Designing a minibinder against an Acinetobacter transcriptional regulator

A tryptophan on one of the target's helices is the landmark of this site, offering a broad aromatic surface beside a stretch of smaller, mostly nonpolar side chains. The target is a transcriptional regulator from Acinetobacter, possibly a single domain of it, and the binder is a three-helix protein of 70 residues.

Target sequence: MSNQIHIDEEIMKMSAYVENMKQDSDRGAVLSFAAALEERLKEIIILFLRDSKSASELLNGFNAPLGTFSAKILMAHALGLITDKEFKEIQTLRKIRNRFAHSWENIDFETNDIKAILYTLPVIGLSPEEKSKPKAYFYNWAGLLLARLLWRNNYSKKEKRKEGEFDNLSKVIDNHPHLL

Starting binder: MSNSLEDFFLVIFLVFDGFMLYERGDEELFEEAIDIFRKYVEKRENGEDPSEVVEEAKELLKKVKEKLKQ

Folding the sequences together gives this model.
């Protein structure tokens, strides 16, 4: 199998996903991004938990205890799989989403209170012109967060939980045979 | 221009993969990745063409990925 010098398949998939969000209304983009975050969190949690029927039952199926976005956010944070800052960023997204959900008026990222919330979020590599455009600001932040959470899979795999070793007595006895 | 989002993610993942080498005690390639990231960000924030820096990033990413396989 011959690979050329090309961009990684994951980078291409993420790039396409973010580009597709740009075709949506601002309301649609926020909804799509929230769904993407939920999927990232689900993946981060399942990669960290033991491969087990219990892990599957927590996350999949009707009435799964971790089946909601809110439950996944809390579990990921409690497990230390997202930082305090990332937790606040995700809660900020939920605030924006709720603002869109509670309005029958035609609002968007240019709406003053939404724009003010957006400008609290971390961005990087935006020109001054781009920073003045709330939509460009949103996609820069959204892309950064998705990239961090996709890369977080590596941490979850590395730190995957194992069945504990609870009986170390035999090891102590092996090292001190004179005690018998 | 047309691939700016892909370039953005490529430079970000260069830093991420470079950090895995740093965690293994290989600081040199990670320091190079950080320098490329800074150059890229400066070009973008100044509205300049980052194409040359992106090519440097692609070459460094190949080295980083090869070393991670070891």
């Amino acid at each position: 199998m011959s690979n050329q010098i090309h961009i990684d398949e994951e980078i291409m998939k993420m790039s396409a996903y973010v580009e597709n969000m740009k075709q949506d209304s601002d309301r649609g983009a926020v909804l799509s991004f929230a769904a993407a975050l939920e999927e990232r969190l689900k993946e981060i949690i399942i990669l960290f938990l033991r491969d087990s029927k219990s892990a599957s039952e927590l996350l999949n199926g009707f009435n799964a205890p971790l089946g909601t976005f809110s439950a996944k956010i809390l579990m990921a944070h409690a497990l230390g799989l997202i930082t305090d800052k990332e937790f606040k960023e995700i809660q900020t997204l939920r605030k924006i989403r709720n603002r869109f959900a509670h309005s029958w008026e035609n609002i968007d990222f240019e709406t003053n209170d939404i724009k003010a919330i957006l400008y609290t979020l971390p961005v990087i590599g935006l020109s001054p012109e781009e920073k003045s455009k709330p939509k460009a600001y949103f996609y820069n932040w959204a892309g950064l967060l998705l990239a961090r959470l996709l890369w977080r899979n590596n941490y979850s795999k590395k730190e995957k939980r194992k069945e504990g070793e609870f009986d170390n007595l035999s090891k102590v006895i092996d090292n001190h045979p004179h005690l018998l | 221009m047309s691939n700016s989002l892909e370039d953005f993610f490529l430079v970000i993942f260069l830093v991420f993969d470079g950090f895995m080498l740093y965690e293994r005690g290989d600081e040199e390639l990670f320091e190079e990745a950080i320098d490329i990231f800074r150059k890229y960000v400066e070009k973008r924030e100044n509205g300049e063409d980052p194409s040359e820096v992106v090519e440097e990033a692609k070459e460094l990413l190949k080295k980083v990925k090869e070393k991670l396989k070891q």

All structures and outcomes here come from computed predictions, and no affinity has been measured.

At the start, the binder's first helix supplies most of the interface. Its Phe16 and Met20 lie against that tryptophan, target Trp151, while its Phe9 and Phe13 share target Ile11, Met14 and Ala147. The second helix meets the target loop around Ile124 and Gly125, and the third contributes a salt bridge from its Lys65 to target Asp8. Each mutant is built on the running best, and every replacement is in the binder.

1. Looking at Phe9→Val, the predicted binding verdict is unfavorable. The original ring, on the first helix, spans target Ile11, Met14, Ser15, Val18, Gly143 and Ala147. Valine is also nonpolar but probably too short to fill that space. The mutant yields no reliable pose, so its contacts cannot be read, and the starting design stays.

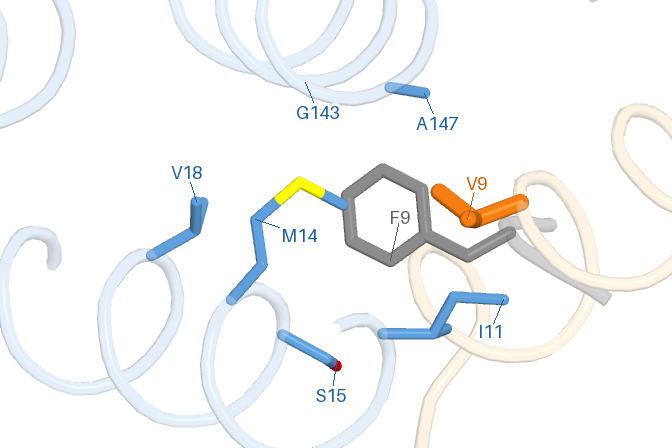
Phe9→Val, with the old side chain gray, the new one orange and target residues including Met14, Val18 and Ala147 blue. Throughout, dashed lines are the polar contacts of just the one model drawn; the text follows the consensus of the predictions, so the two can differ.

2. With Val41→Gly + Glu45→His, predicted binding deteriorates relative to the running best. These second-helix residues originally rest against target Ile124 and Gly125, respectively. Glycine removes a nonpolar side chain and tends to loosen helices, but the mutant cannot be placed with confidence, and neither replacement can be blamed alone. Both are dropped.

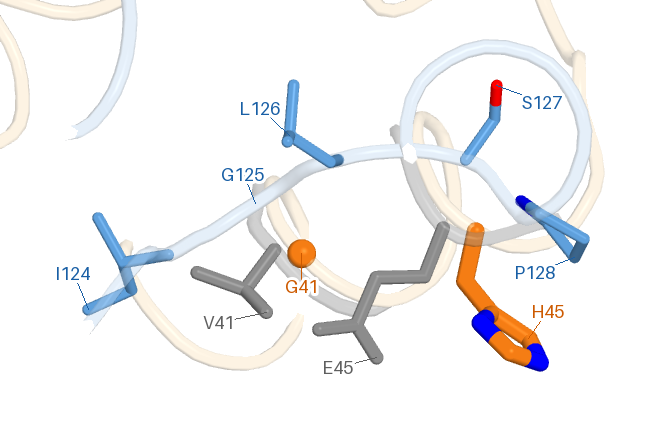
Val41→Gly + Glu45→His beside the target stretch from Ile124 to Pro128.

3. The modelled interface after Leu5→Tyr + Leu61→Phe is plausibly more stable. On the binder's first helix, Tyr5 keeps leucine's contacts with target Ser15, Val18 and Glu19 and extends to Lys22. Binder Phe61, on the third helix, just grazes target Ile11, where leucine had no lasting contact, and binder Glu6 now meets target Ser15. The larger rings may cover more surface, though their shares cannot be separated. Both are carried forward.

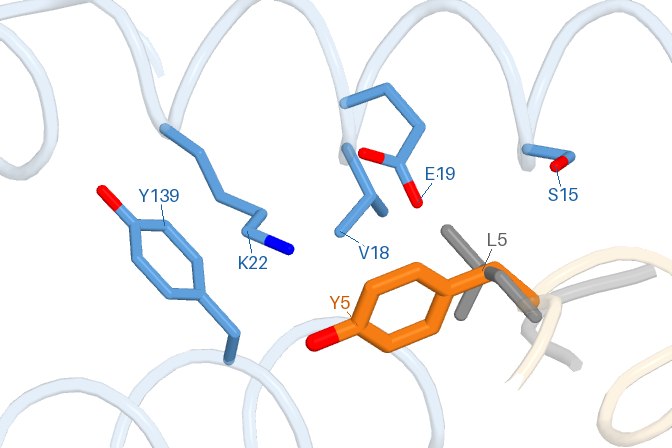
Leu5→Tyr with target Ser15, Val18, Glu19, Lys22 and Tyr139.

4. Phe9→Asn + Phe37→Gly versus the running best gives a large predicted binding advantage to the running best. One lost ring lay among target Met14, Val18 and Ala147, and the other, on the second helix, against target Ile124. No dependable pose emerges. Stripping nonpolar surface from two separate patches is a likely cause, and the pair is discarded.

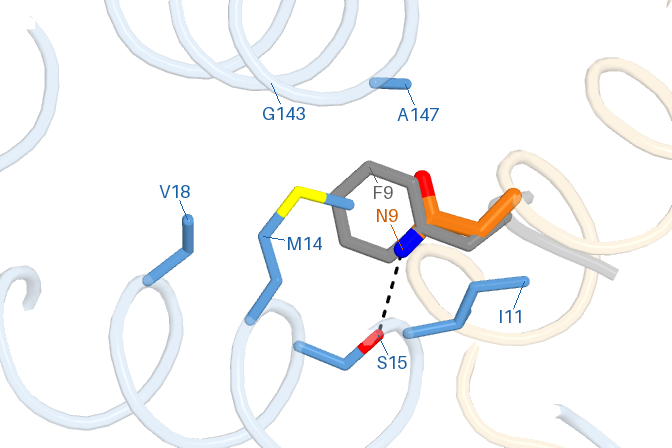
Phe9→Asn among target residues including Ile11, Met14 and Ala147.

5. All told, the Phe9→Met mutant is predicted to bind more weakly. Of the ring's target partners, methionine retains only Met14. New contacts from binder Tyr5 to target Gly143 and from binder Leu10 to target Ile7 do not make up the difference. Since methionine is nonpolar and fairly large, the ring's flat shape seems to matter too. The binder keeps Phe9.

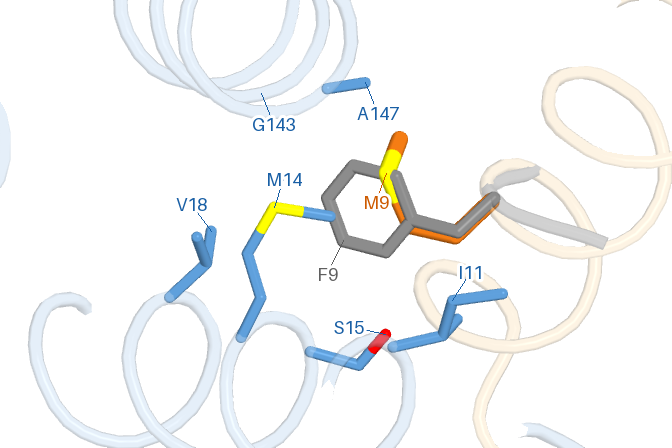
Phe9→Met with target residues including Met14, Ser15 and Gly143.

6. For Asp17→Tyr, the computed binding verdict is favorable. The short, charged aspartate on the first helix only brushes target Ile7 and Trp151, whereas tyrosine settles against both. An aromatic ring presumably suits these nonpolar neighbors better than a carboxylate, which prefers water. Elsewhere, binder Phe8 reaches target Gly143, and binder Glu45 hydrogen-bonds to the backbone of target Gly125. Tyr17 joins the running best.

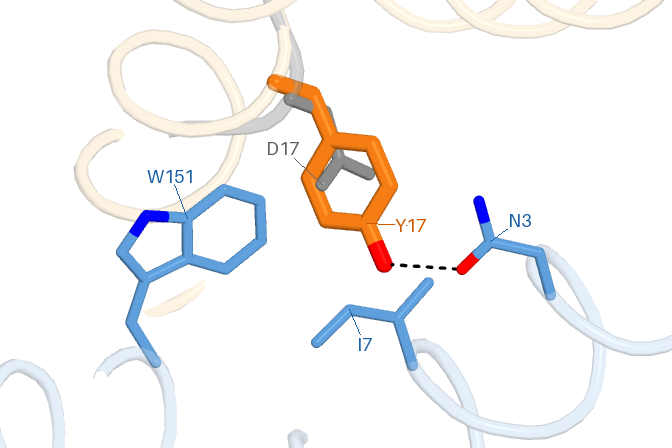
Asp17→Tyr with target Asn3, Ile7 and Trp151.

7. With Phe9→Met + Phe16→Gln, predicted binding deteriorates sharply relative to the running best. Binder Met9 touches only target Met14 and Gly143. Two turns along the same helix, Gln16 holds on to target Trp151 but gives up Ala147 and Arg148. Methionine alone cost less, which suggests that the polar glutamine adds to the damage, although that comparison predates binder Tyr17. Neither is kept.

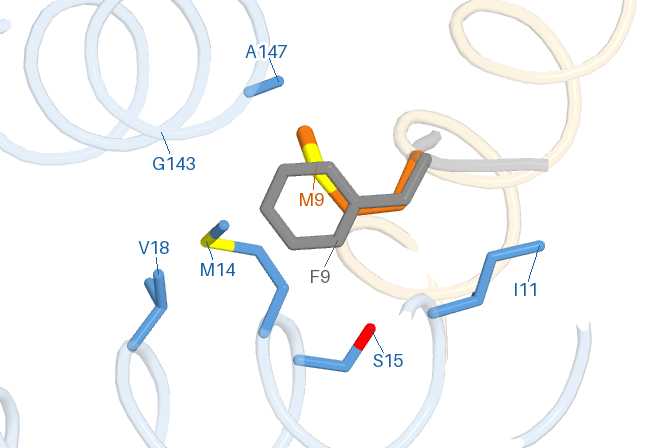
Phe9→Met with target residues including Met14, Gly143 and Ala147.

8. The modelled interface after Ile12→Met + Lys65→Ser is plausibly less stable. On the first helix, methionine makes fuller contact with target Leu144 and Ala147 than isoleucine did. Serine, however, loses lysine's contact with target Gln4 and its salt bridge to target Asp8. The lost charge pair may outweigh the added packing, but neither replacement is tested alone. The running best stands.

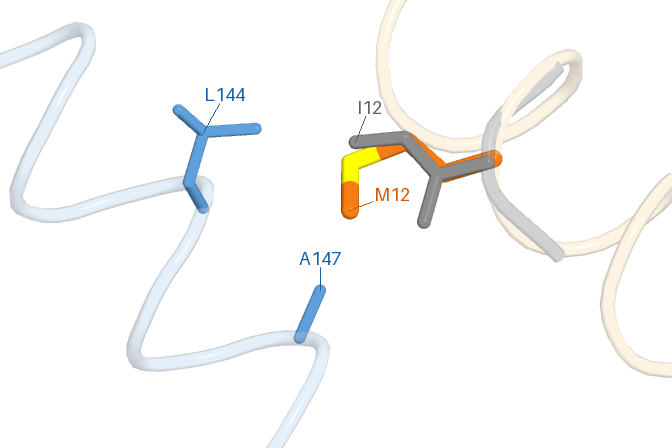
Ile12→Met with target Leu144 and Ala147.

9. Glu6→Tyr + Lys69→Ala versus the running best is a tie in predicted binding. Binder Tyr6 preserves the backbone hydrogen bond to target Ser15 and shifts its packing from that serine to target Ile11 and Met12. Position 69, near the binder's end, only skims target Gln4 with either side chain. The new nonpolar contacts bring no evident net benefit, and the pair is not adopted.

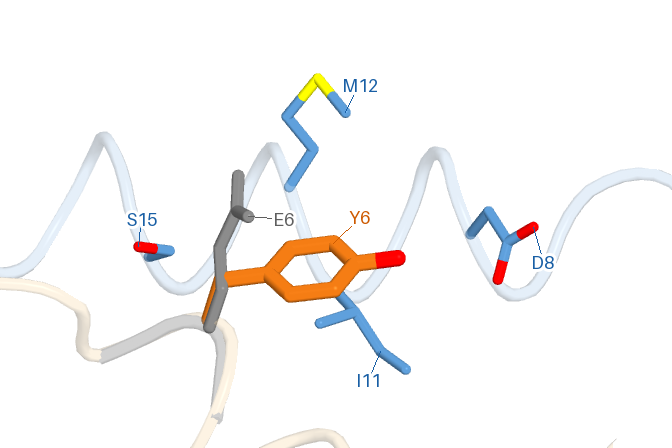
Glu6→Tyr with target Asp8, Ile11, Met12 and Ser15.

10. All told, the Tyr5→Thr + Arg44→Phe mutant is expected to bind more weakly. Threonine still meets target Ser15 and Val18 and adds a hydrogen bond to target Glu19. On the second helix, phenylalanine stays against target Gly125 but cannot reproduce arginine's salt bridge to target Glu130, and binder Glu45 loses its hydrogen bond to the loop. Either the missing tyrosine ring or these lost polar links could be responsible. Both replacements are dropped.

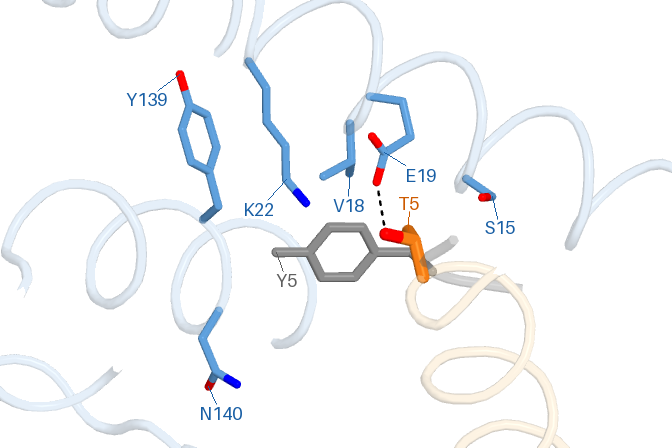
Tyr5→Thr with target residues including Ser15, Val18 and Glu19.

11. Looking at Glu6→Lys + Phe8→Tyr, the predicted binding verdict is neutral. Lysine leaves target Ser15, giving up the backbone hydrogen bond, and leans on target Met12. Tyrosine, also on the first helix, exchanges packing against target Gly143 and Leu144 for a hydrogen bond to the backbone of target Asn140. Gains and losses may roughly cancel, and the running best is unchanged.

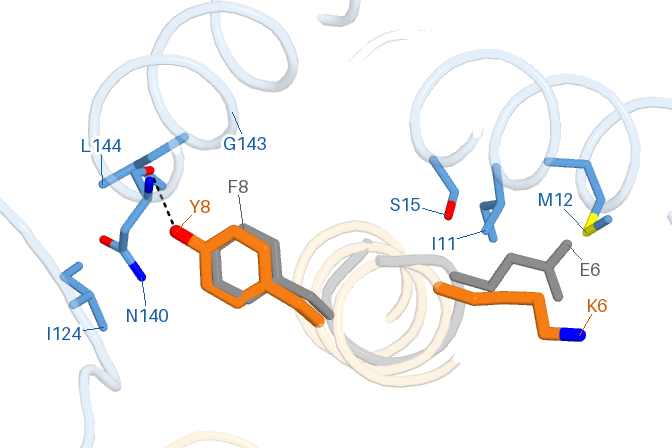
Glu6→Lys + Phe8→Tyr with target residues including Met12, Ser15, Asn140 and Leu144.

12. With Phe13→Ser, computed binding deteriorates greatly relative to the running best. From the middle of the first helix, phenylalanine bridges target Ile7, Ile11 and Met14 on one side and Ala147 and Trp151 on the other. Serine reaches only Ile11, probably leaving a nonpolar hollow unfilled. A new salt bridge between binder Glu23 and target Lys158 does not rescue the mutant, which is discarded.

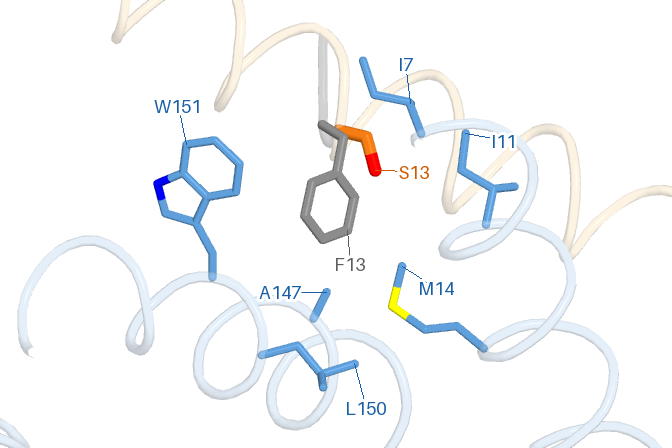
Phe13→Ser with target residues including Ile7, Ile11, Met14 and Trp151.

13. The modelled interface after Phe8→Trp + Tyr17→Phe is plausibly less stable. Tryptophan touches target Ile124, Asn140 and Leu144 and hydrogen-bonds to the target backbone at Tyr139 and Asn140. However, the whole binder shifts: its residue 17 leaves target Ile7 and Trp151 for Glu10, Ile11 and Met14, and its Tyr5 loses target Ser15 and Val18. Local gains seem to come at the expense of the overall fit, and neither replacement is kept.

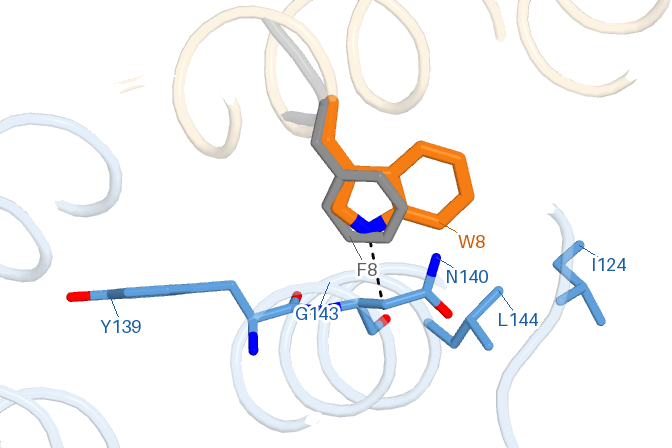
Phe8→Trp near target Ile124, Tyr139, Asn140 and Leu144, with the old binder laid onto the new pose.

14. Phe13→Ser + Glu45→Ser versus the running best leaves the running best far ahead in predicted binding. Binder Ser13 hardly reaches even target Ile11. Binder Ser45 loses the hydrogen bond to target Gly125 and only skirts the stretch from there to Pro128. Since Phe13→Ser alone already causes a large loss, this rejected mutant says little about position 45.

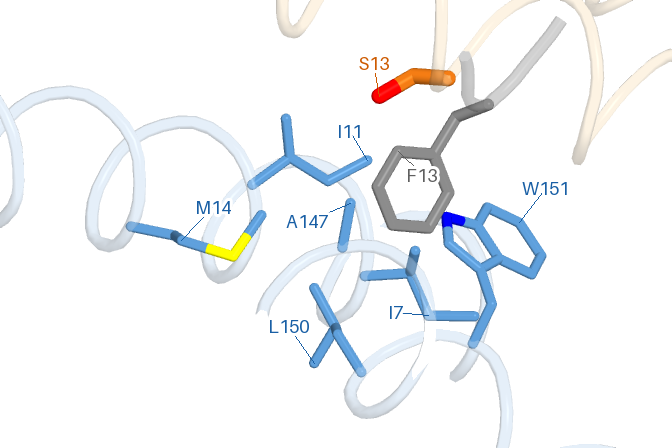
Phe13→Ser with target residues including Ile11, Ala147 and Trp151.

15. All told, the Phe8→Trp mutant is predicted to bind much more weakly. Where phenylalanine met target Gly143 and Leu144, tryptophan meets Ile124, Asn140 and Leu144, with a hydrogen bond to the Asn140 backbone. The binder again moves, its Tyr5 leaving target Ser15 and Val18 and its Glu6 losing the backbone bond to Ser15. Tryptophan alone is therefore enough to displace the pose, probably through its bulk, and Tyr17→Phe apparently softened the loss in mutant 13. The binder keeps Phe8.

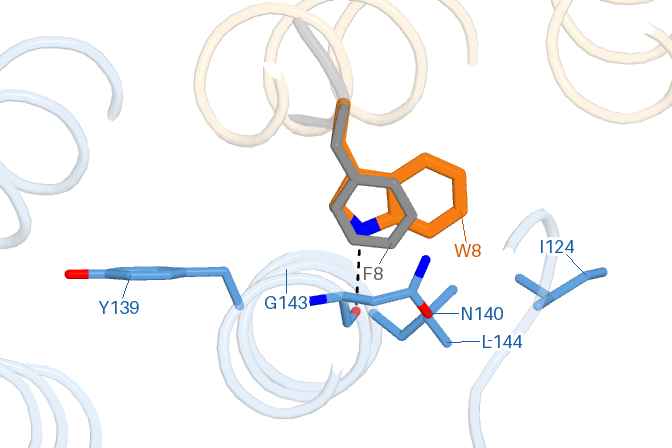
Phe8→Trp near target Ile124, Asn140, Gly143 and Leu144, with the old binder superimposed on the new pose.

16. For Phe9→Ile + Lys69→Ile, the computed binding verdict is unfavorable. Binder Ile9 keeps target Ile11 and Met14 but loses Ser15, Val18, Gly143 and Ala147. Binder Ile69 sits more closely against target Gln4, and other third-helix residues reach target Ile7. The result fits the idea that a nonaromatic side chain stands in poorly for the ring at position 9, though this pair does not isolate that effect. Neither is carried forward.

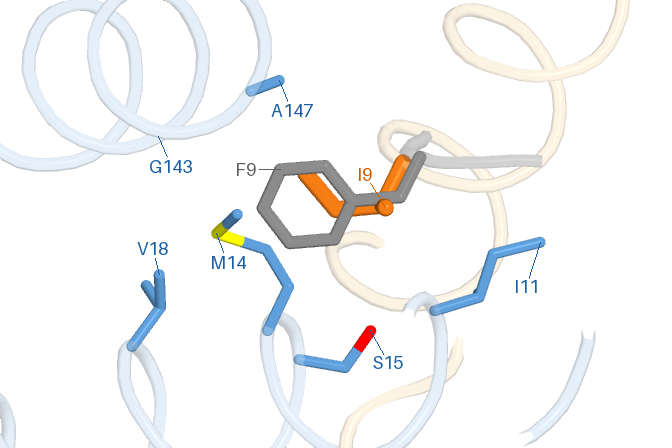
Phe9→Ile with target residues including Ile11, Met14 and Val18.

17. With Phe13→Trp + Gly47→Ser, predicted binding improves relative to the running best. Tryptophan retains target Ile11, Met14, Ala147 and Trp151, gives up Ile7, and both touches and hydrogen-bonds to Glu10. Binder Tyr17 also bonds to that glutamate, while binder Phe8, Phe9 and Phe16 shed some packing. In a binder loop, Ser47 only grazes target Ser127, as glycine did. The contacts point to the indole, a nonpolar ring system with a hydrogen-bond donor, but it is not tested alone. Both replacements are kept.

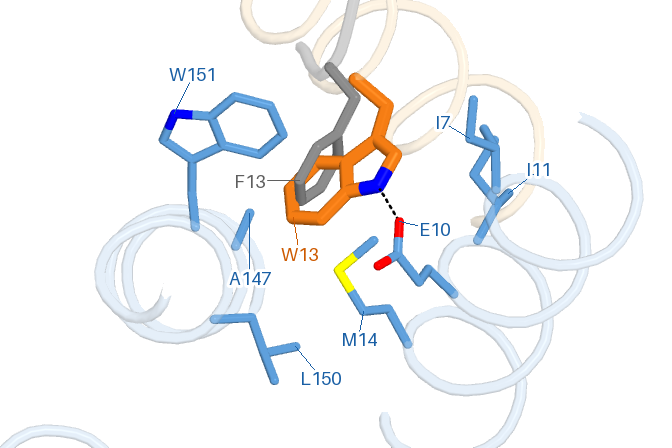
Phe13→Trp with target residues including Glu10, Ile11, Met14 and Trp151.

The best design overall is mutant 17, carrying Leu5→Tyr + Phe13→Trp + Asp17→Tyr + Gly47→Ser + Leu61→Phe. It is predicted to bind far better than the start, and its interface is modelled with confidence.

Final binder: MSNSYEDFFLVIWLVFYGFMLYERGDEELFEEAIDIFRKYVEKRENSEDPSEVVEEAKELFKKVKEKLKQ

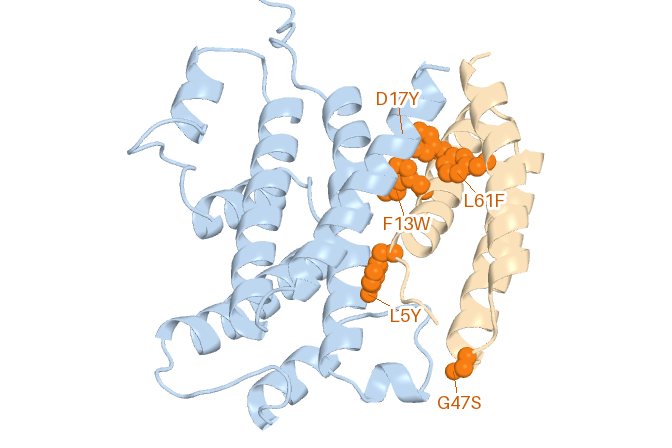
The final complex, with the target pale blue, the binder pale orange and side chains that differ from the start as orange spheres.

The predictions favor a binder whose first helix lays aromatic side chains across the target's nonpolar surface, from Val18 past Met14 and Ala147 to Trp151. Binder position 9 does best with phenylalanine, and position 13 with a large ring, tryptophan in the best design. Position 17 favors tyrosine over aspartate, covering target Ile7 and Trp151 within bonding distance of Glu10. Position 8 suits phenylalanine and appears to tolerate tyrosine, while position 6 seems permissive.

With less certainty, because they are changed only in pairs, the predictions also favor binder Tyr5 and Phe16, nonpolar residues at 37 and 41 against target Ile124, and the salt bridges from binder Arg44 and Lys65 to target Glu130 and Asp8. They disfavor nonaromatic side chains at binder position 9, a small polar one at 13, and tryptophan at 8, where extra local contacts come with a shift of the whole binder.